A minibinder against a SnoaL-like domain-containing protein

An arginine projecting from a target helix marked this site, with a patch of alanines and other nonpolar residues on one side and a loop bearing a glutamate on the other. The target was a SnoaL-like domain-containing protein from Sphingomonadaceae, and the binder was a helical design of 67 residues. All structures and binding effects described here were predicted by computation, and none was measured.

Target sequence, possibly one domain of the protein: MDRLFPRSAHLWPDRRNGILTADDYFAIQRLINIYFVHVDGADFDAAGSLFDRADMIYTATGRHIHQDGAAVAALMRSFVKLHGPDERPLTRHHSGNLTIEPDGDARASARCSAIIFQAAPGFPLQPIAEASYCDRFAKDGDAWHFTRREMEMTLTGDLSQHLLREA

Starting binder: GLSLRELYKAIQAIAFDIHEAMMKNASPEEREEIKEAFREFMDELDELYRELKEEEERRQRRRRRRR

Backbone model:
Amino acid sequence: MDRLFPRSAHLWPDRRNGILTADDYFAIQRLINIYFVHVDGADFDAAGSLFDRADMIYTATGRHIHQDGAAVAALMRSFVKLHGPDERPLTRHHSGNLTIEPDGDARASARCSAIIFQAAPGFPLQPIAEASYCDRFAKDGDAWHFTRREMEMTLTGDLSQHLLREA
Amino acid sequence: GLSLRELYKAIQAIAFDIHEAMMKNASPEEREEIKEAFREFMDELDELYRELKEEEERRQRRRRRRR
Repeated sequence: MDRLFPRSAHLWPDRRNGILTADDYFAIQRLINIYFVHVDGADFDAAGSLFDRADMIYTATGRHIHQDGAAVAALMRSFVKLHGPDERPLTRHHSGNLTIEPDGDARASARCSAIIFQAAPGFPLQPIAEASYCDRFAKDGDAWHFTRREMEMTLTGDLSQHLLREA
Repeated sequence: GLSLRELYKAIQAIAFDIHEAMMKNASPEEREEIKEAFREFMDELDELYRELKEEEERRQRRRRRRR
């Protein structure tokens, strides 16, 4: 009996949902990170365009935007408070606890959370929220793209300087 | 009244709400046309906002120099 090495090929079919290369992991990580860069830069068209081929789900409201990056951008513009003549949200999204797994041939899933920090006039630097993300991806040719994002604001602090109203 | 930025954001919110309602009532074949029209409208709105903001800034610079 081979107690040290379970025999996946004989007892369980290979249940891996595809294989990701190191370059695939970096590409997916970049997609996740560039979203936060765009949002903090108030580049809502760039942030929204990441979801042109994706379902965006906001779990708190049940809102579901279907493959419609312009709608994602418009939603963000409508609710995100911008400060000063430079029109900045004055936020910093910092993600962590990132896991990326194969999700079938040329597909992947990821989970992460982000802590959102903000400093604004009269508003000292502080964490204002934590959000959780469950993401799915597909590879088309050599490029990865989002196919789904489920987003939930899981811990809230003072959002008064970031959001004009609840999303 | 509303600042230019406040008006822009209010128009964004109204446009999104109308778009969301249209998409809920759309057949599958209508959805692509609705999305393209929305993208075109939002692009034009953003262009107008940029132009009005630049003109507002030019007027403010001229007023400051005349003081």

The arginine was target Arg77 and the glutamate was target Glu87, while the patch took in Ile65, Ala70, Ala71, Ala74 and Leu75. Two binder helices lay across this surface. Each variant was made from, and compared with, the best design so far, called the baseline.

Changing binder Met42 to Phe, in helix 2, weakened the modelled interaction. Methionine had only grazed target Ala74. The ring packed against it, but binder Phe38 lost target Ala70 and Ala71, and binder Glu20 lost its salt bridge to target Arg63. The extra bulk probably disturbed the neighbouring fit.

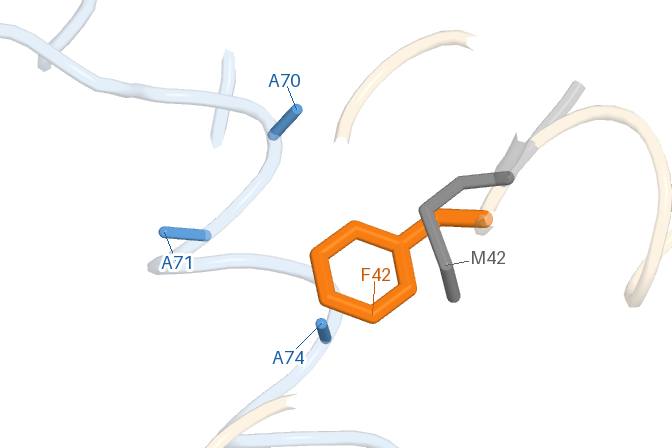
Binder Met42 to Phe, with the old side chain gray, the new one orange, and target Ala70, Ala71 and Ala74 blue. Here and below, any dashes link polar atoms that lie close in one sampled model; only those that persist from model to model count as bonds in the text.

The variant with Lys9 changed to Leu, in helix 1, was expected to be a weaker binder. Lysine had hydrogen bonded to the backbone of target Arg77 and Val80 and rested against Leu164, whereas leucine merely brushed Arg77 and Leu164. Binder Tyr8 also lost target Arg77, and binder Gln12 lost target Ser78, suggesting that the branched side chain unsettled its neighbours.

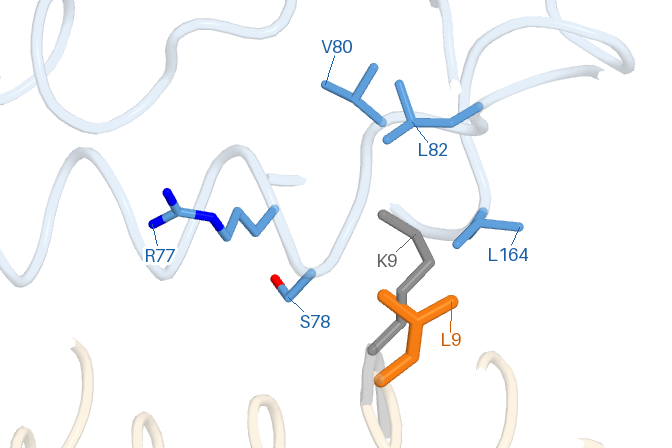
Binder Lys9 to Leu, with target Arg77, Ser78, Val80 and Leu164.

With binder Tyr49 changed to Asn, in helix 2, the modelled interaction became far weaker. Tyrosine had lain against target Glu87 and hydrogen bonded to it. Asparagine was probably too short to do the same, although the variant could not be placed reliably on the target.

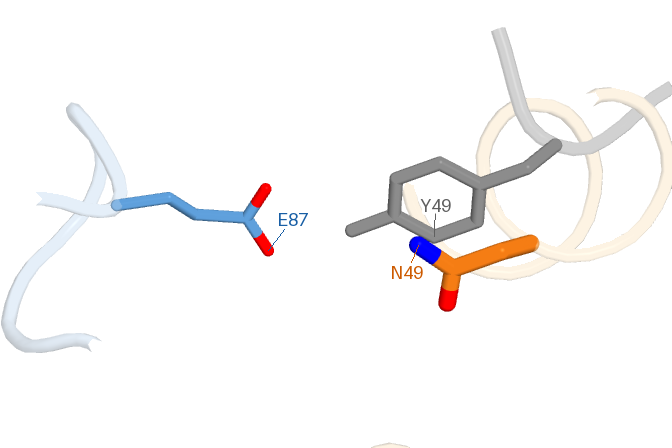
Binder Tyr49 to Asn, beside target Glu87.

Changing Gln12 to Arg, in binder helix 1, was expected to give a much weaker binder. Glutamine had packed against target Arg77 and Ser78. No trustworthy arrangement emerged for the variant, perhaps because a longer, positive side chain crowded or repelled Arg77.

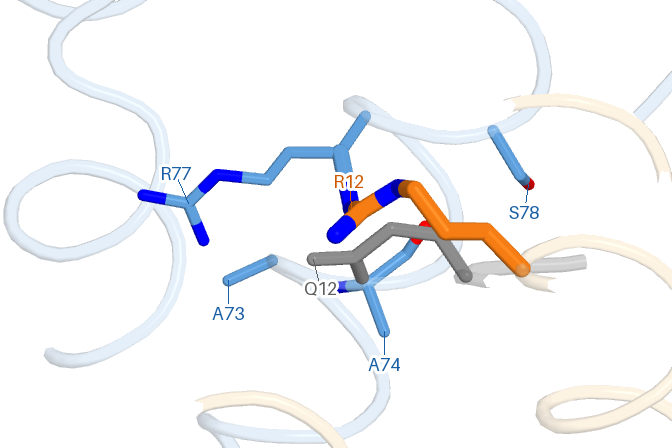
Binder Gln12 to Arg, with target Ala73, Ala74, Arg77 and Ser78.

The change of binder Phe16 to Tyr, in helix 1, made the modelled interaction weaker. Tyrosine kept the ring's packing against target Arg63, Ile65, Ala71, Ala74 and Leu75 and added a hydrogen bond to Arg63. However, binder Tyr8 lost target Arg77 and binder Gln12 lost target Ser78, so accommodating the hydroxyl may have shifted the helix.

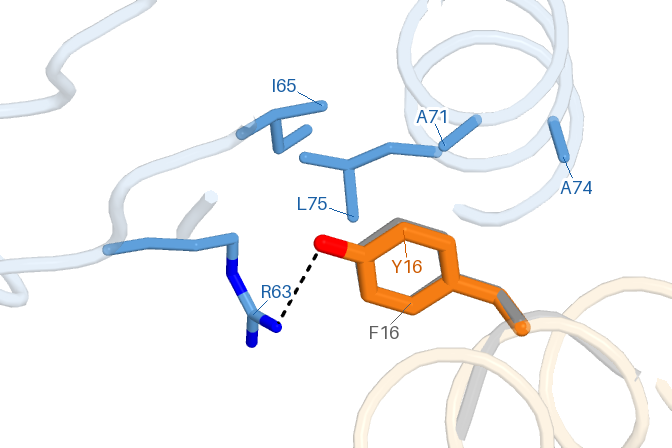
Binder Phe16 to Tyr, among target Arg63, Ile65, Ala71, Ala74 and Leu75.

When binder Lys35 was changed to Met, in helix 2, predicted binding weakened sharply. Lysine had hydrogen bonded to the backbone of target Gln67 and lain against Asp68. The variant had no dependable placement, plausibly because methionine offered this loop neither a hydrogen bond donor nor a positive charge.

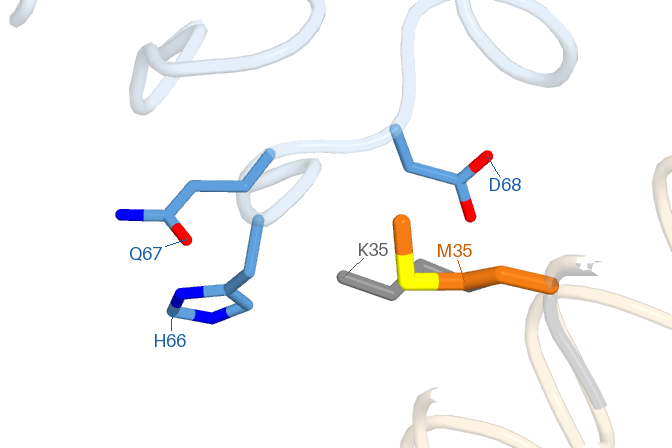
Binder Lys35 to Met, overlaid on the baseline pose, with target His66, Gln67 and Asp68.

Changing binder Met23 to Ser, in helix 1, left the modelled interaction much weaker. Methionine had made only glancing contact with target Asp68, and the variant's position was uncertain. The contacts did not explain so large a loss.

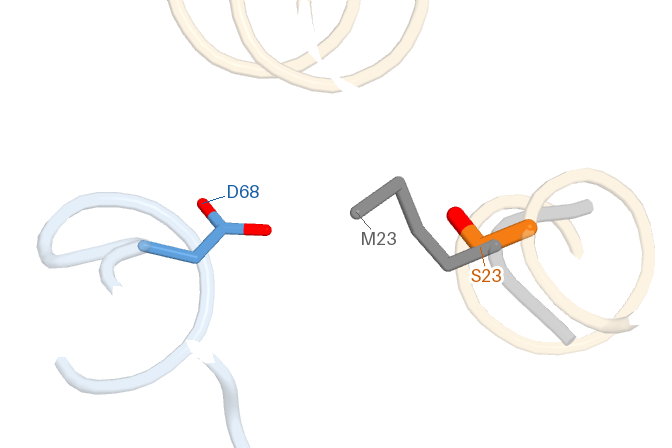
Binder Met23 to Ser, overlaid on the baseline pose, near target Asp68.

The Arg39 to Asn variant, changed in helix 2, was expected to be a far weaker binder. Arginine had rested on target Ala70, and no convincing complex was found without it. The loss of reach, charge or both may have been responsible.

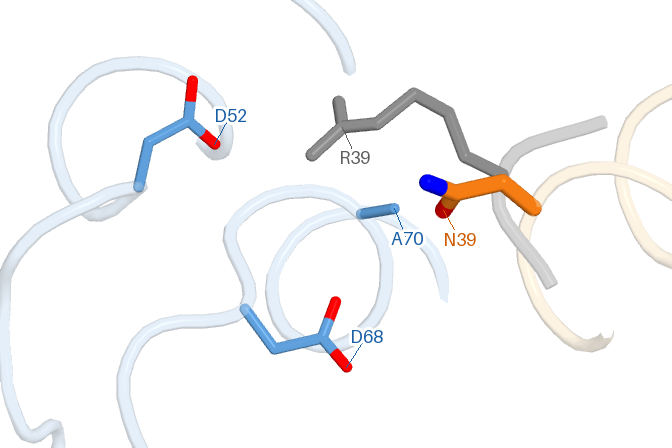
Binder Arg39 to Asn, with target Asp52, Asp68 and Ala70.

Changing binder Tyr49 to Arg greatly weakened the modelled interaction. Arginine could in principle have paired with target Glu87, the tyrosine's partner, yet no reliable binding mode appeared. Together with the asparagine result, this suggested a need for the ring's shape, its precisely placed hydroxyl, or both.

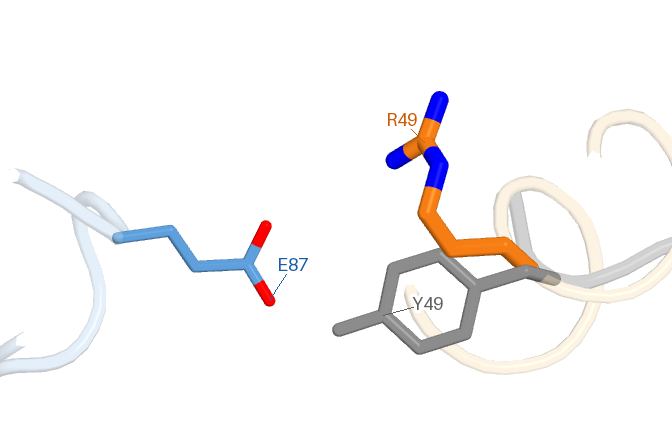
Binder Tyr49 to Arg, overlaid on the baseline pose, beside target Glu87.

With Arg39 changed to Leu, the design was expected to be a much weaker binder. Leucine might have replaced arginine's packing against target Ala70, but the variant's placement was unresolved. As both neutral replacements fared badly, the long, positive side chain probably mattered here, near target Asp52.

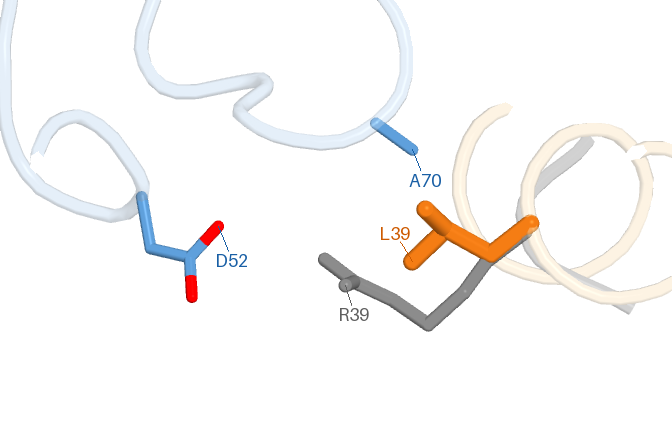
Binder Arg39 to Leu, overlaid on the baseline pose, with target Asp52 and Ala70.

Changing binder Arg5 to Ser, early in helix 1, made the modelled interaction far weaker. Arginine had hydrogen bonded to the backbone of target Leu82 and Gly84 and formed a salt bridge with Glu87. The variant could not be positioned with confidence, presumably because small, neutral serine could not span this loop.

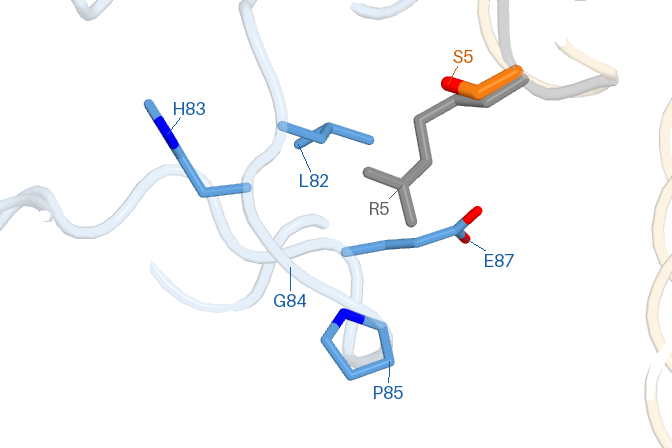
Binder Arg5 to Ser, overlaid on the baseline pose, with target Leu82, Gly84 and Glu87.

The Phe16 to Leu variant was expected to be a weaker binder. Leucine kept target Ala71 and Leu75 but gave up the ring's packing against Arg63, Ile65 and Ala74. Binder Gln12 also lost target Ser78, and binder Lys53 lost its salt bridge to target Glu87, so part of the cost may have arisen beyond the patch.

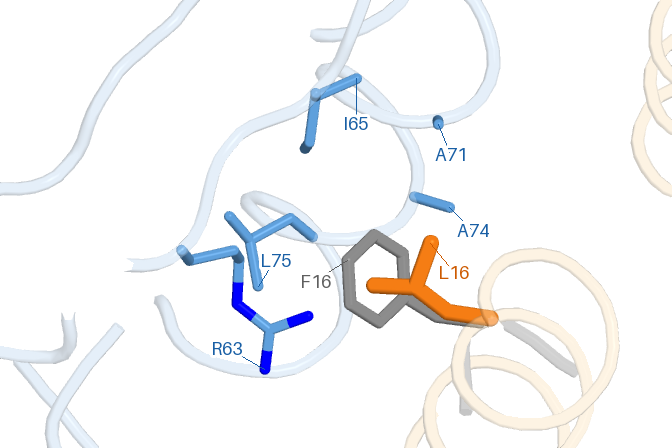
Binder Phe16 to Leu, among target Arg63, Ile65, Ala71, Ala74 and Leu75.

Changing binder Met42 to Thr strengthened the modelled interaction, and this variant replaced the starting design as the baseline. Methionine had skimmed target Ala74, while threonine made no lasting target contact, so no new contact explained the gain. Given the phenylalanine result, less bulk may have let the helices settle better.

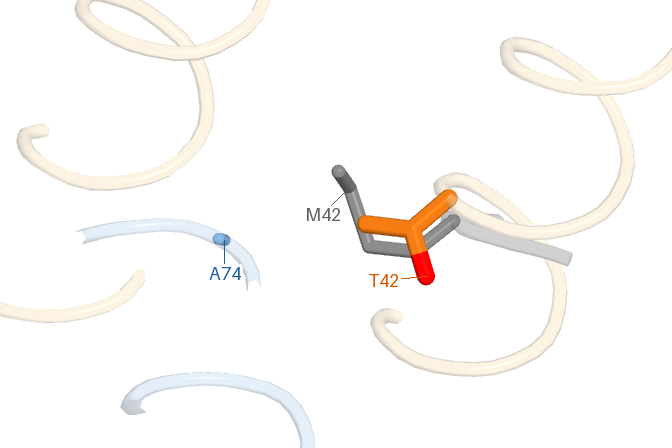
Binder Met42 to Thr, near target Ala74.

With Lys53 changed to Arg, in binder helix 2, the design was expected to be a stronger binder, and the change was kept alongside Thr42. Like lysine in the baseline, arginine hydrogen bonded to the backbone of target Pro85, packed against Glu87 and formed a salt bridge with it. Its broad guanidinium group may have made the same contacts with better geometry.

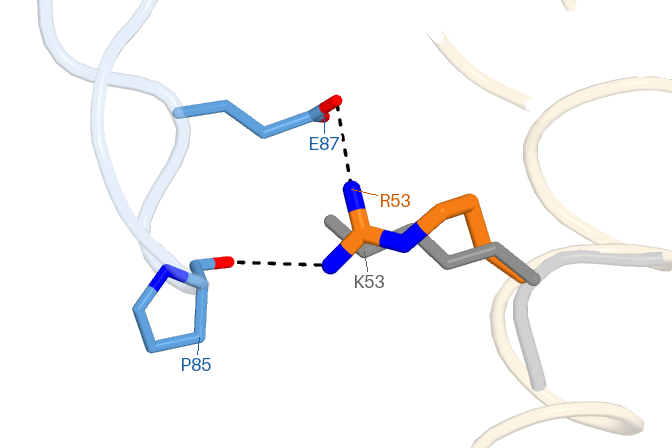
Binder Lys53 to Arg, with target Pro85 and Glu87.

When binder Asp46 was changed to Asn, in helix 2, the modelled interaction got stronger, and the change joined the baseline. Aspartate had formed a salt bridge with target Arg77 but sat close to the similarly negative target Asp45. Asparagine touched both only lightly, and binder Lys35 gained a hydrogen bond to the backbone of target His66. Relief of repulsion apparently outweighed the lost salt bridge.

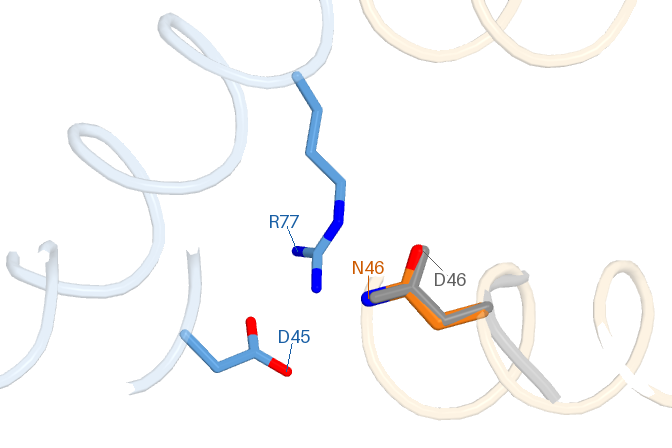
Binder Asp46 to Asn, with target Asp45 and Arg77.

Changing binder Phe16 to Val left the modelled interaction about the same, so phenylalanine stayed. In this baseline the ring had covered target Arg63, Ile65, Ala71 and Leu75, whereas valine met Ala74 and Leu75. Binder Gln12 gained target Ala74, and binder Asp17 lost a salt bridge to target Arg165. Repacking around Ala74 may have offset the losses. Leucine had been tried on an earlier baseline, so the two were not directly comparable.

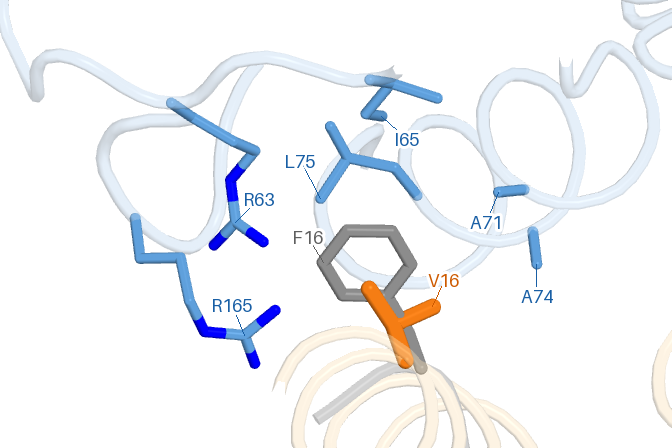
Binder Phe16 to Val, with target Arg63, Ile65, Ala71, Ala74, Leu75 and Arg165.

The Lys9 to Ala variant was expected to be a stronger binder and became the baseline. Lysine's hydrogen bonds to the backbone of target Arg77 and Val80 disappeared, as did its packing against Leu82 and Leu164. Alanine only brushed Arg77, Ser78 and Leu164, but binder Arg5 now packed against target Leu82. Leucine had removed the same hydrogen bonds and fared worse on the starting design, which suggested that small size helped by leaving neighbours room.

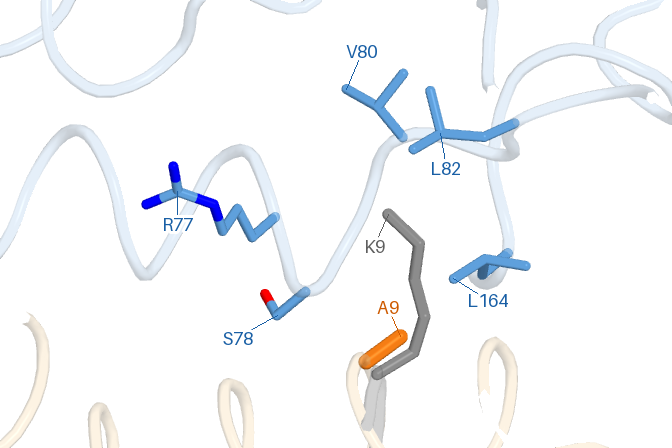
Binder Lys9 to Ala, with target Arg77, Ser78, Val80, Leu82 and Leu164.

The best design combined Lys9 to Ala, Met42 to Thr, Asp46 to Asn and Lys53 to Arg. It was expected to be a far stronger binder than the starting design, and its interface was predicted with confidence.

Final binder: GLSLRELYAAIQAIAFDIHEAMMKNASPEEREEIKEAFREFTDELNELYRELREEEERRQRRRRRRR

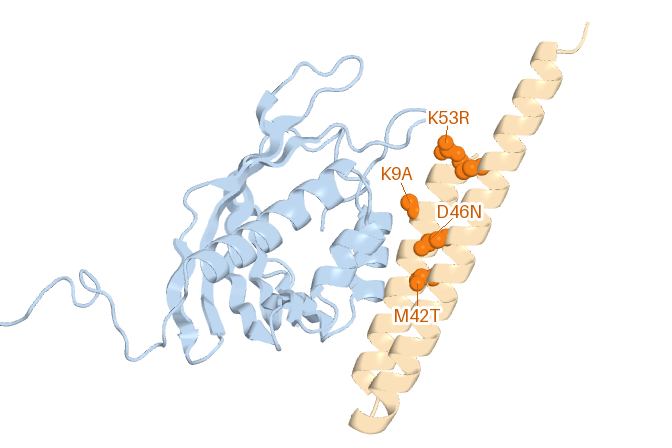
The whole final complex, with the target pale blue, the binder pale orange and the changed side chains as orange spheres.

Overall, the predictions favored long, hydrogen bonding side chains around the target's Glu87 loop, supplied by binder Arg5, Tyr49 and Arg53. Near target Gln67, Asp68 and Asp52 they favored positive residues, namely binder Lys35 and Arg39, the latter forming a salt bridge with Asp52 in the final model. The nonpolar patch suited binder Phe16, with valine comparable in the one background tried, and binder Gln12 suited the surface beside target Arg77. Binder Tyr8, His19, Glu20 and Phe38 also contacted the target but were never varied.

The predictions also favored small side chains at binder positions 9 and 42, and a neutral one at 46, beside target Asp45. In the binder, they argued against leucine at 9, arginine at 12, tyrosine or leucine at 16 and a bulky ring at 42. They likewise disfavored every tested replacement of Arg5, Lys35, Arg39 and Tyr49, as well as serine in place of Met23, despite that residue's slight contact with the target.